Biochemist: The starting design is a 68-residue minibinder against a bacterial coenzyme Q-binding protein, a COQ10 START domain-containing protein.

Target: MKVYRLNRRQQLPIGLREAWPFFSTPNNLQSITPHFLKFRITSNVPDEIHSGLIITYRIAAVAGIPMTWVTEIKHVEPPFRFVDEQRIGPFRFWYHEHRFRETEGGIEMEDTVHYVMPLGWVGRFVHAVFIRARLEAIFDFRRDYLDRLWRSREQPAAVSGPHQPDFSATSM

Starting binder: LKGNYTPSEEFVLLSVIAAFDALPSKAAQRALIDMMKIRGARSEMTPREQFRRDDLIEDLEERHRARN

A model of the two together, with the target as the first chain:
């Protein structure tokens, strides 16, 4: 059984007190998920996660066919850490750890995913052809969205990147 | 697909079917089926995994036969 690992680190120019509420609010997951997954939360969710929380959602990962994903939230340690673990879904195993730590310029956000494909070599084939690239695309989208959201504070609706031609100082 | 699949098994099997349907020709589809038969015969698979693979291959054969 092959256990795959994906790790991503990203610097954000915000403090833990701003980051934690954003990432610990289940309804914010939709904004950081690519549109091609057609992600939709289908269970009632609280404003903030807690250990033992079950979140159910739909995705359209294959040929537009909707699939159900059931996640258990675990190991919630505000404002530093939480885990989401698949209970039912496209992987045989999925364990996604979210960590946040203070840095000199803001925070570092770290995502570590351990996952397993079913069906032996058939699963490894699907991983090699489709799944690795899709996971990379999902986390690239997340990275780019978060960079635009906070690095573009001078122009939060229109721009990502270092350019600063004009901005409105609003707490939108 | 026949049989009762777990959601993760179904996801993998449907992903193979989608790739198969997207192949540019009947000849390419035949090549994939033949490769899967050869690979499956040499692989260490549990009885459950082998049943799932065989069910998939049967579905792909049917789709191949139905293609113009």
């Amino acid at each position: 059984m092959k256990v795959y690992r994906l790790n991503r680190r990203q610097q954000l120019p915000i403090g833990l007190r701003e980051a934690w509420p954003f990432f610990s609010t289940p309804n914010n997951l939709q904004s950081i998920t690519p549109h091609f997954l057609k992600f939709r939360i289908t269970s009632n969710v609280p404003d903030e996660i807690h250990s033992g929380l079950i979140i159910t959602y739909r995705i359209a990962a294959v040929a537009g066919i909707p699939m159900t994903w059931v996640t258990e939230i675990k190991h919630v340690e505000p404002p530093f850490r939480f885990v989401d673990e698949q209970r039912i879904g496209p992987f045989r195993f999925w364990y996604h750890e979210h960590r946040f730590r203070e840095t000199e310029g803001g925070i570092e956000m770290e995502d570590t995913v351990h996952y397993v494909m079913p069906l032996g070599w058939v699963g490894r084939f699907v991983h090699a052809v489709f799944i690795r690239a899709r996971l990379e695309a999902i986390f690239d989208f997340r990275r780019d969205y978060l960079d635009r959201l906070w690095r573009s504070r001078e122009q939060p609706a229109a721009v990502s990147g270092p350019h600063q031609p004009d901005f409105s100082a609003t707490s939108m | 697909l026949k049989g009762n699949y777990t959601p993760s098994e179904e996801f993998v099997l449907l992903s193979v079917i989608a790739a198969f349907d997207a192949l540019p020709s009947k000849a390419a589809q035949r090549a994939l089926i033949d490769m899967m038969k050869i690979r499956g015969a040499r692989s260490e698979m549990t009885p459950r995994e082998q049943f799932r693979r065989d069910d998939l291959i049967e579905d792909l054969e049917e789709r191949h036969r139905a293609r113009n």

How does it sit?

Structural biologist: All structures and binding effects here are predicted from modelled interfaces, not measured. The binder's first helix lies along a largely hydrophobic surface, with its S8 making a backbone hydrogen bond to target G89. Its second and third helices, and the loop between them, gather around target L119 and W121. Each trial mutates the best design so far, the template.

Biochemist: Binder M45, in that loop, rests on target W121. What is the verdict on M45->K: tighter, looser or the same?

Structural biologist: Predicted to be about the same, so the template stays. Lysine finds no lasting partner, and binder E49 stops packing against target L119. The methionine contact seems dispensable.

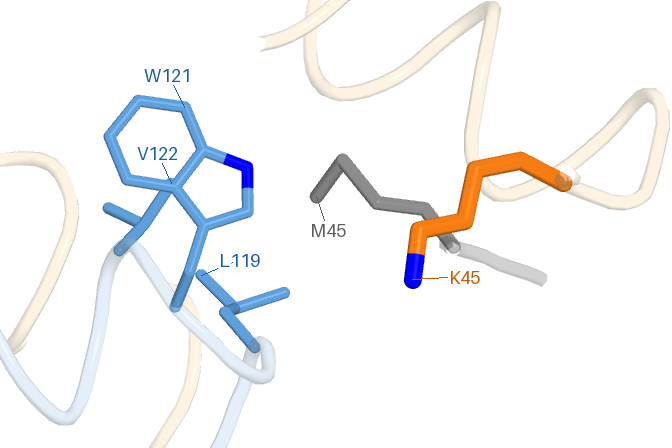
M45->K near target L119, W121 and V122, with the old side chain gray, the new one orange and target residues blue. Only one of the repeated predictions is pictured each time, with dashes for its possible hydrogen bonds; the description keeps to bonds found in a majority of the models.

Biochemist: Binder A19 in helix 1 touches target F130, and binder R53 in helix 3 touches target W121. Do A19->M and R53->F together do anything to binding?

Structural biologist: Yes, they strengthen predicted binding, and both enter the template. The methionine meets target F125 and V129 instead, while the phenylalanine covers target W121 and V122. Both plausibly bury more nonpolar surface, but their contributions can't be separated.

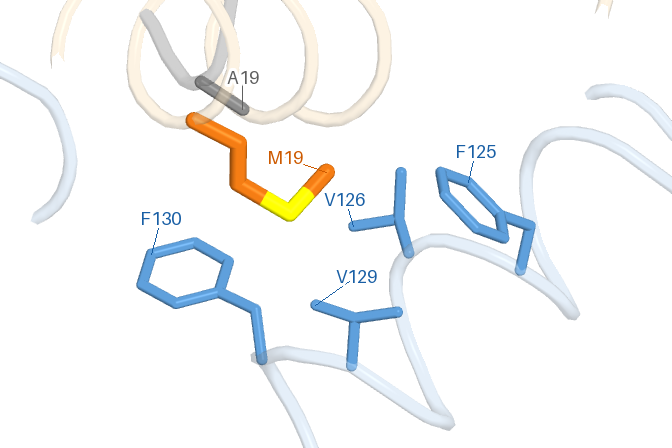
A19->M beside target F125, V126, V129 and F130.

Biochemist: Binder F11 in helix 1 nestles among target V62, M67, P90 and I131. Is binding preserved, improved or reduced following F11->W?

Structural biologist: Greatly reduced, in the prediction. Tryptophan keeps those partners and adds target A61, but binder P7, V12 and S15 lose contact with target G89, G123 and V126, respectively. The larger ring may prop the helix away.

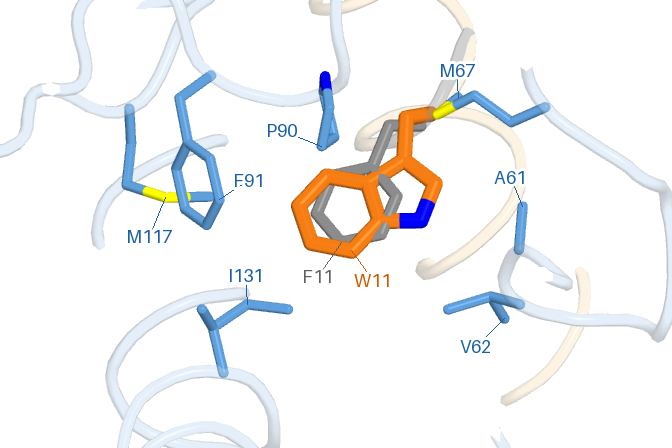
F11->W among target A61, V62, M67, P90 and I131.

Biochemist: Binder S15 in helix 1 meets target V126 and F130, while binder L32 in helix 2 just grazes target F125. After S15->E and L32->F, does the binder attach better?

Structural biologist: No, it is expected to attach about as before, so the pair isn't kept. Glutamate touches target V62 and V126 and forms a salt bridge with R134, while phenylalanine settles against target F125. Binder M19 gains target F130, and binder P7 loses target G89. The mutations could be neutral or could cancel.

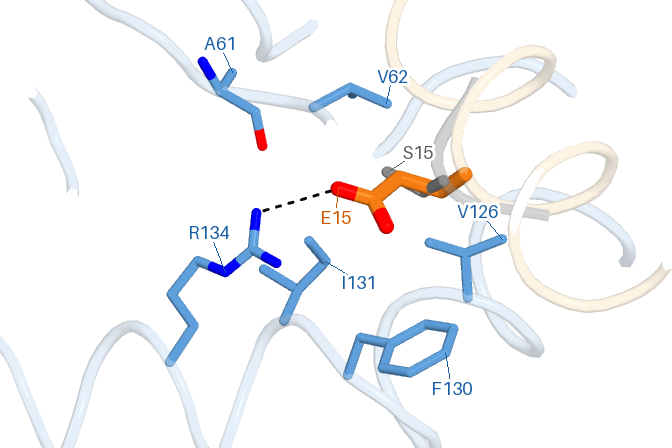
S15->E near target V62, V126, F130 and R134.

Biochemist: Does L32->F alone, replacing that glancing contact with target F125, bind more tightly than the template?

Structural biologist: Yes, it is predicted to, and it becomes the template. The ring lies against target F125, probably filling space leucine couldn't, though binder S15 loses target F130. This suggests that S15->E offset the gain despite its salt bridge, perhaps by putting charge among nonpolar residues.

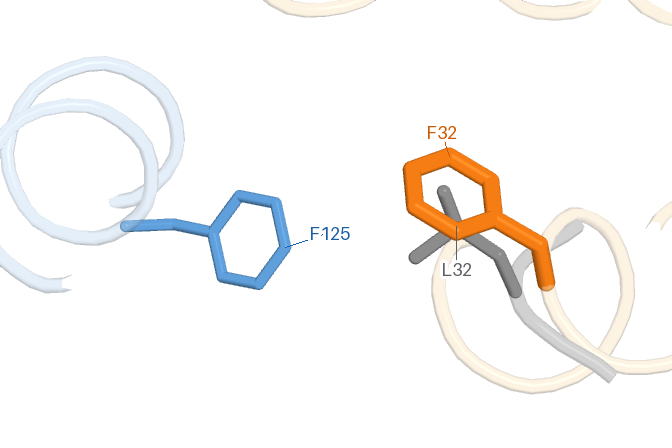
L32->F beside target F125.

Biochemist: In helix 1, binder S8 hydrogen-bonds to target G89 and touches P90, F91 and P118, while binder S15 touches target V126. Your verdict on S8->I with S15->F?

Structural biologist: Far looser, by prediction. The binder can't be placed reliably, so there are no new contacts to describe. Either serine may occupy a space too tight for bulk, but I can't say which.

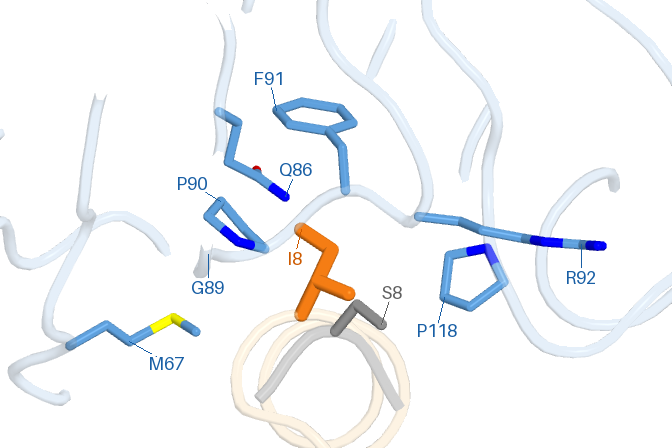
S8->I, with the variant laid onto the template's pose, near target G89, P90, F91 and P118.

Biochemist: Binder F11 now contacts target A61, V62, M67, P90 and I131, and binder F32 contacts target F125. Do F11->V and F32->V affect binding?

Structural biologist: Yes, they sharply weaken computed binding. Binder V11 retains only target M67 and P90, and binder V32 has no stable contact. Valine is hydrophobic but apparently too short to replace these rings.

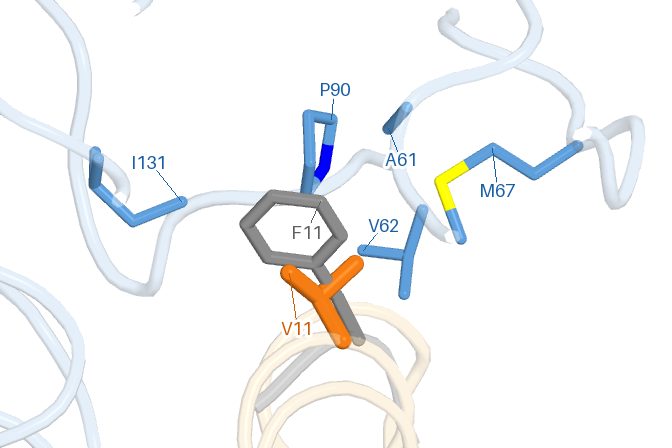
F11->V among target A61, V62, M67, P90 and I131.

Biochemist: Binder E9 in helix 1 leans on target L119. Does E9->Y preserve, improve or reduce binding?

Structural biologist: It greatly reduces predicted binding. Tyrosine touches target P118 as well as L119, and binder L14 gains target V62. However, binder E49 loses its hydrogen bond to the target's G120 backbone, and binder R52 leaves target L119. The ring may displace helix 3.

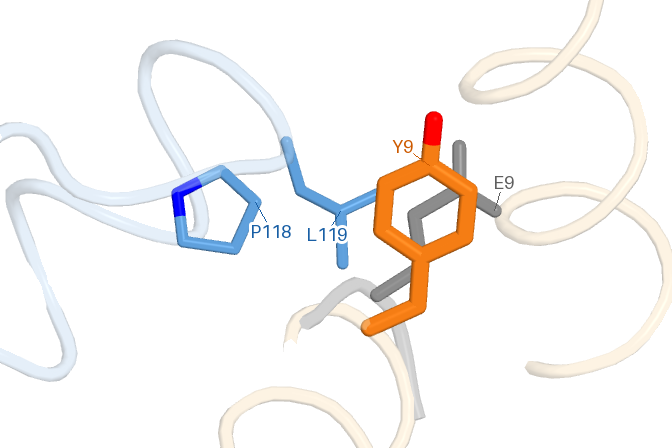
E9->Y beside target P118 and L119.

Biochemist: Binder L56 in helix 3 only brushes target V122. Does the binder attach better after L56->Y?

Structural biologist: No, it is modelled to attach far less well. Tyrosine finds no steady partner. In the binder's loop, S43 and M45 leave target W121, while M45 meets target L119 and E44 forms a salt bridge with target R124. Binder E49 again loses its hydrogen bond. The extra bulk seems to shift this whole region.

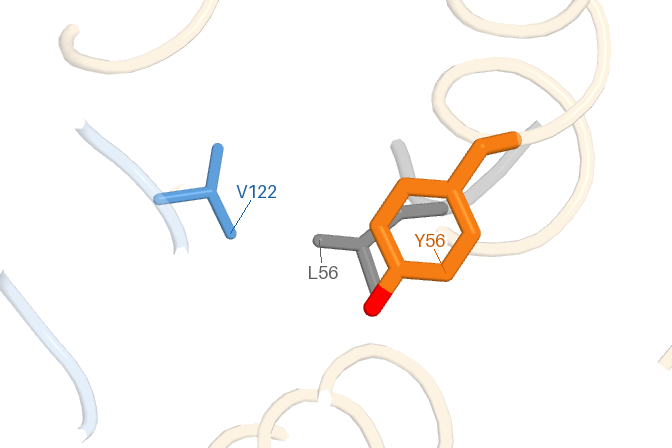
L56->Y near target V122.

Biochemist: Binder E49 in helix 3 makes that bond to target G120 and touches L119. Does the E49->L variant bind more tightly?

Structural biologist: No, predicted binding is essentially unchanged, and the template stays. Leucine keeps target L119 but can't make the bond, and binder F53 loses target V122. Losing that bond alone therefore probably doesn't explain either tyrosine result.

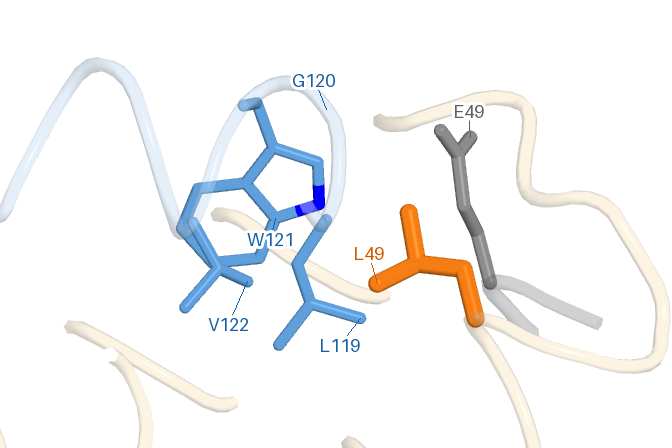
E49->L near target L119, G120, W121 and V122.

Biochemist: Binder R52, also in helix 3, lies against target L119. Is R52->A tighter, looser or the same?

Structural biologist: Far tighter in the prediction, and it is carried forward. Alanine still touches target L119, while binder F53 loses target V122, so the contacts don't explain the gain. Removing a long, charged side chain beside a leucine may ease packing.

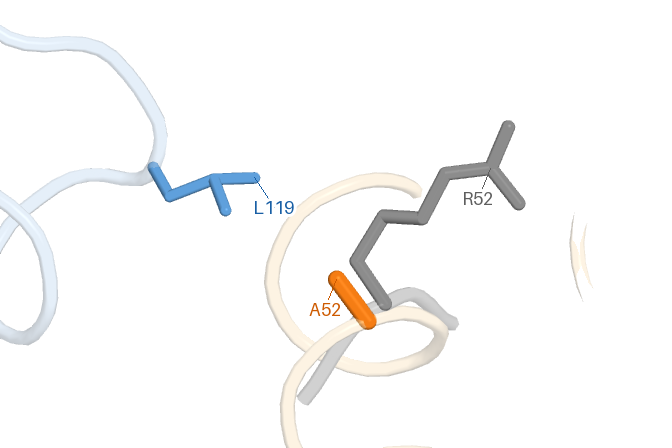
R52->A beside target L119.

Biochemist: Binder L13 reaches the same target L119 from helix 1. Does L13->W make any difference?

Structural biologist: Yes, it weakens predicted binding. Tryptophan holds no contact, and binder A52 loses target L119, although binder L14 and S15 gain target V62 and F130, respectively. The ring probably disrupts the fit around the target's leucine.

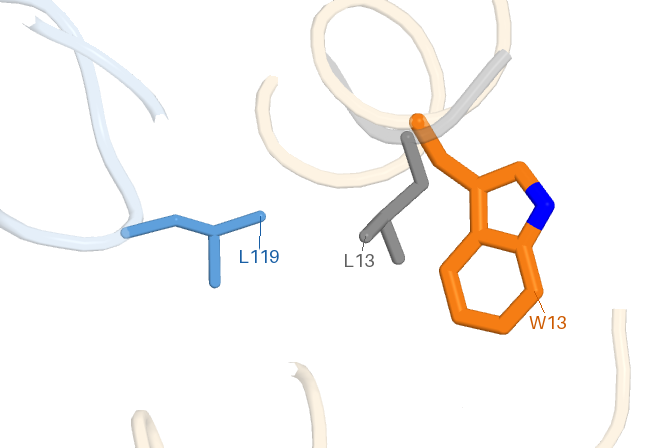
L13->W beside target L119.

Biochemist: With binder F11 in the patch around target M67, and binder L13 on target L119, is binding preserved, improved or reduced following F11->Y and L13->D?

Structural biologist: Heavily reduced, as computed. Tyrosine keeps the phenylalanine's partners, but aspartate loses hold of the target, and binder V12 loses target V126. A charge beside leucine or a buried hydroxyl could each be costly, and this trial doesn't distinguish them.

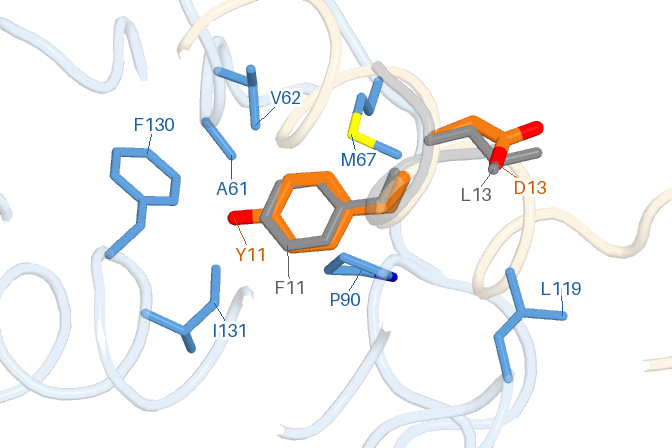
F11->Y and L13->D with target V62, M67, P90, L119 and I131.

Biochemist: Binder L14 in helix 1 touches target I65, and binder R39 in helix 2 touches target W121. Is attachment better after L14->Q and R39->I?

Structural biologist: No, it is predicted to be about as before, so neither is kept. Both retain their partners, and binder M19 gains target F130. These positions seem tolerant of changed polarity, at least together.

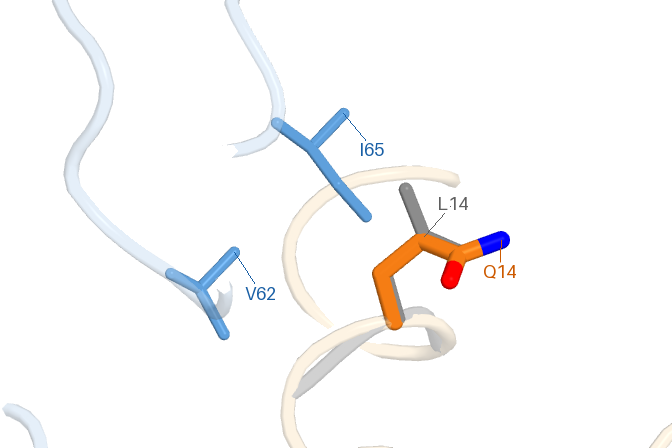
L14->Q near target V62 and I65.

Biochemist: Binder F32 rests on target F125. Does F32->V by itself bind more tightly than the template?

Structural biologist: No, modelled binding is weaker. Valine makes no lasting contact, and binder M35 also loses target F125, suggesting that reach matters here. The drop is smaller than when F11->V accompanied it, so that mutation probably did its own damage, although the templates differ.

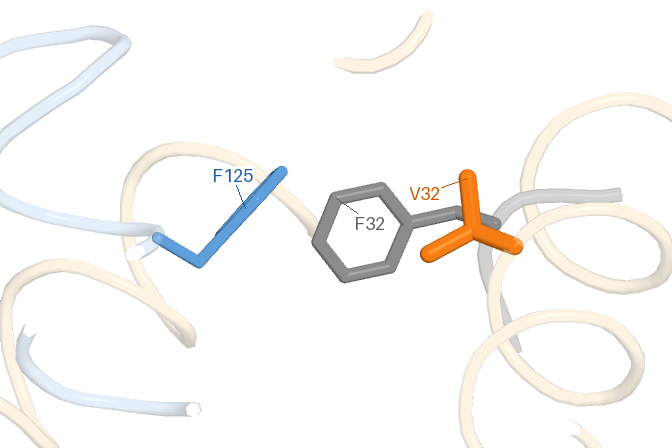
F32->V beside target F125.

Biochemist: Binder V12 in helix 1 is surrounded by target P118, L119, V122, G123 and V126. What is the verdict on V12->F?

Structural biologist: Predicted to be much looser, with no trustworthy placement of the binder. Valine probably fills a shallow hollow over the target's glycine that has no room for a ring.

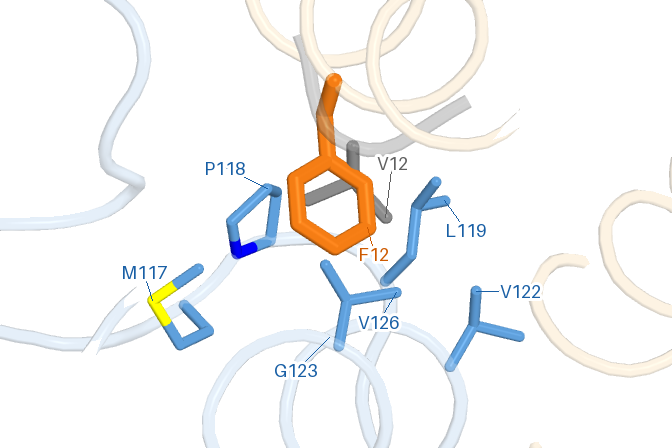
V12->F among target P118, L119, V122, G123 and V126.

Biochemist: Which design comes out best overall?

Structural biologist: The one carrying A19->M, L32->F, R52->A and R53->F. It is predicted to bind far better than the start, with a confidently modelled interface.

Its sequence: LKGNYTPSEEFVLLSVIAMFDALPSKAAQRAFIDMMKIRGARSEMTPREQFAFDDLIEDLEERHRARN

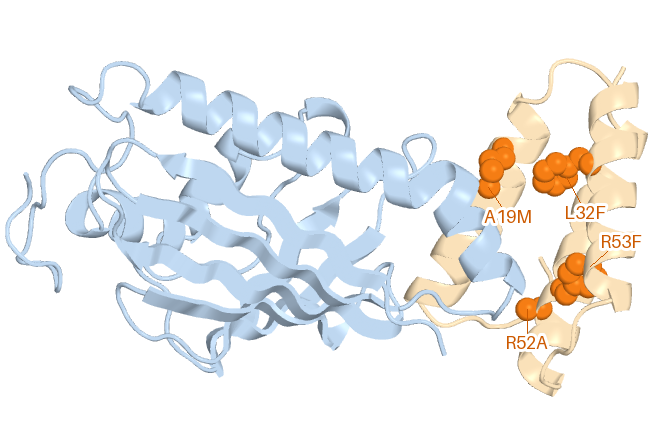
The whole final complex, with the target pale blue, the binder pale orange and side chains that differ from the start as orange spheres.

Biochemist: So what does this target want from a binder?

Structural biologist: The predictions favor nonpolar side chains of closely matched size. Helix 1 carries the core: phenylalanine at 11 against target V62, M67, P90 and I131, compact valine at 12 over target G123, and leucine at 13 on target L119. They also favor keeping the binder's serines at 8 and 15, with the backbone of S8 bonded to target G89.

Around that core, they favor phenylalanine at binder position 32 for target F125, and small alanine at binder position 52 beside target L119. Binder M19 and F53, judged only as a pair, extend coverage of the target helix running through W121 and V129. Binder positions 14, 39, 45 and 49 look more forgiving.

They argue against larger rings at binder positions 9, 11, 12, 13 and 56, against shrinking 32 and probably 11, and tentatively against negative charge at 13 or 15. An added contact or salt bridge appears to be worth little when it disturbs the packing around it.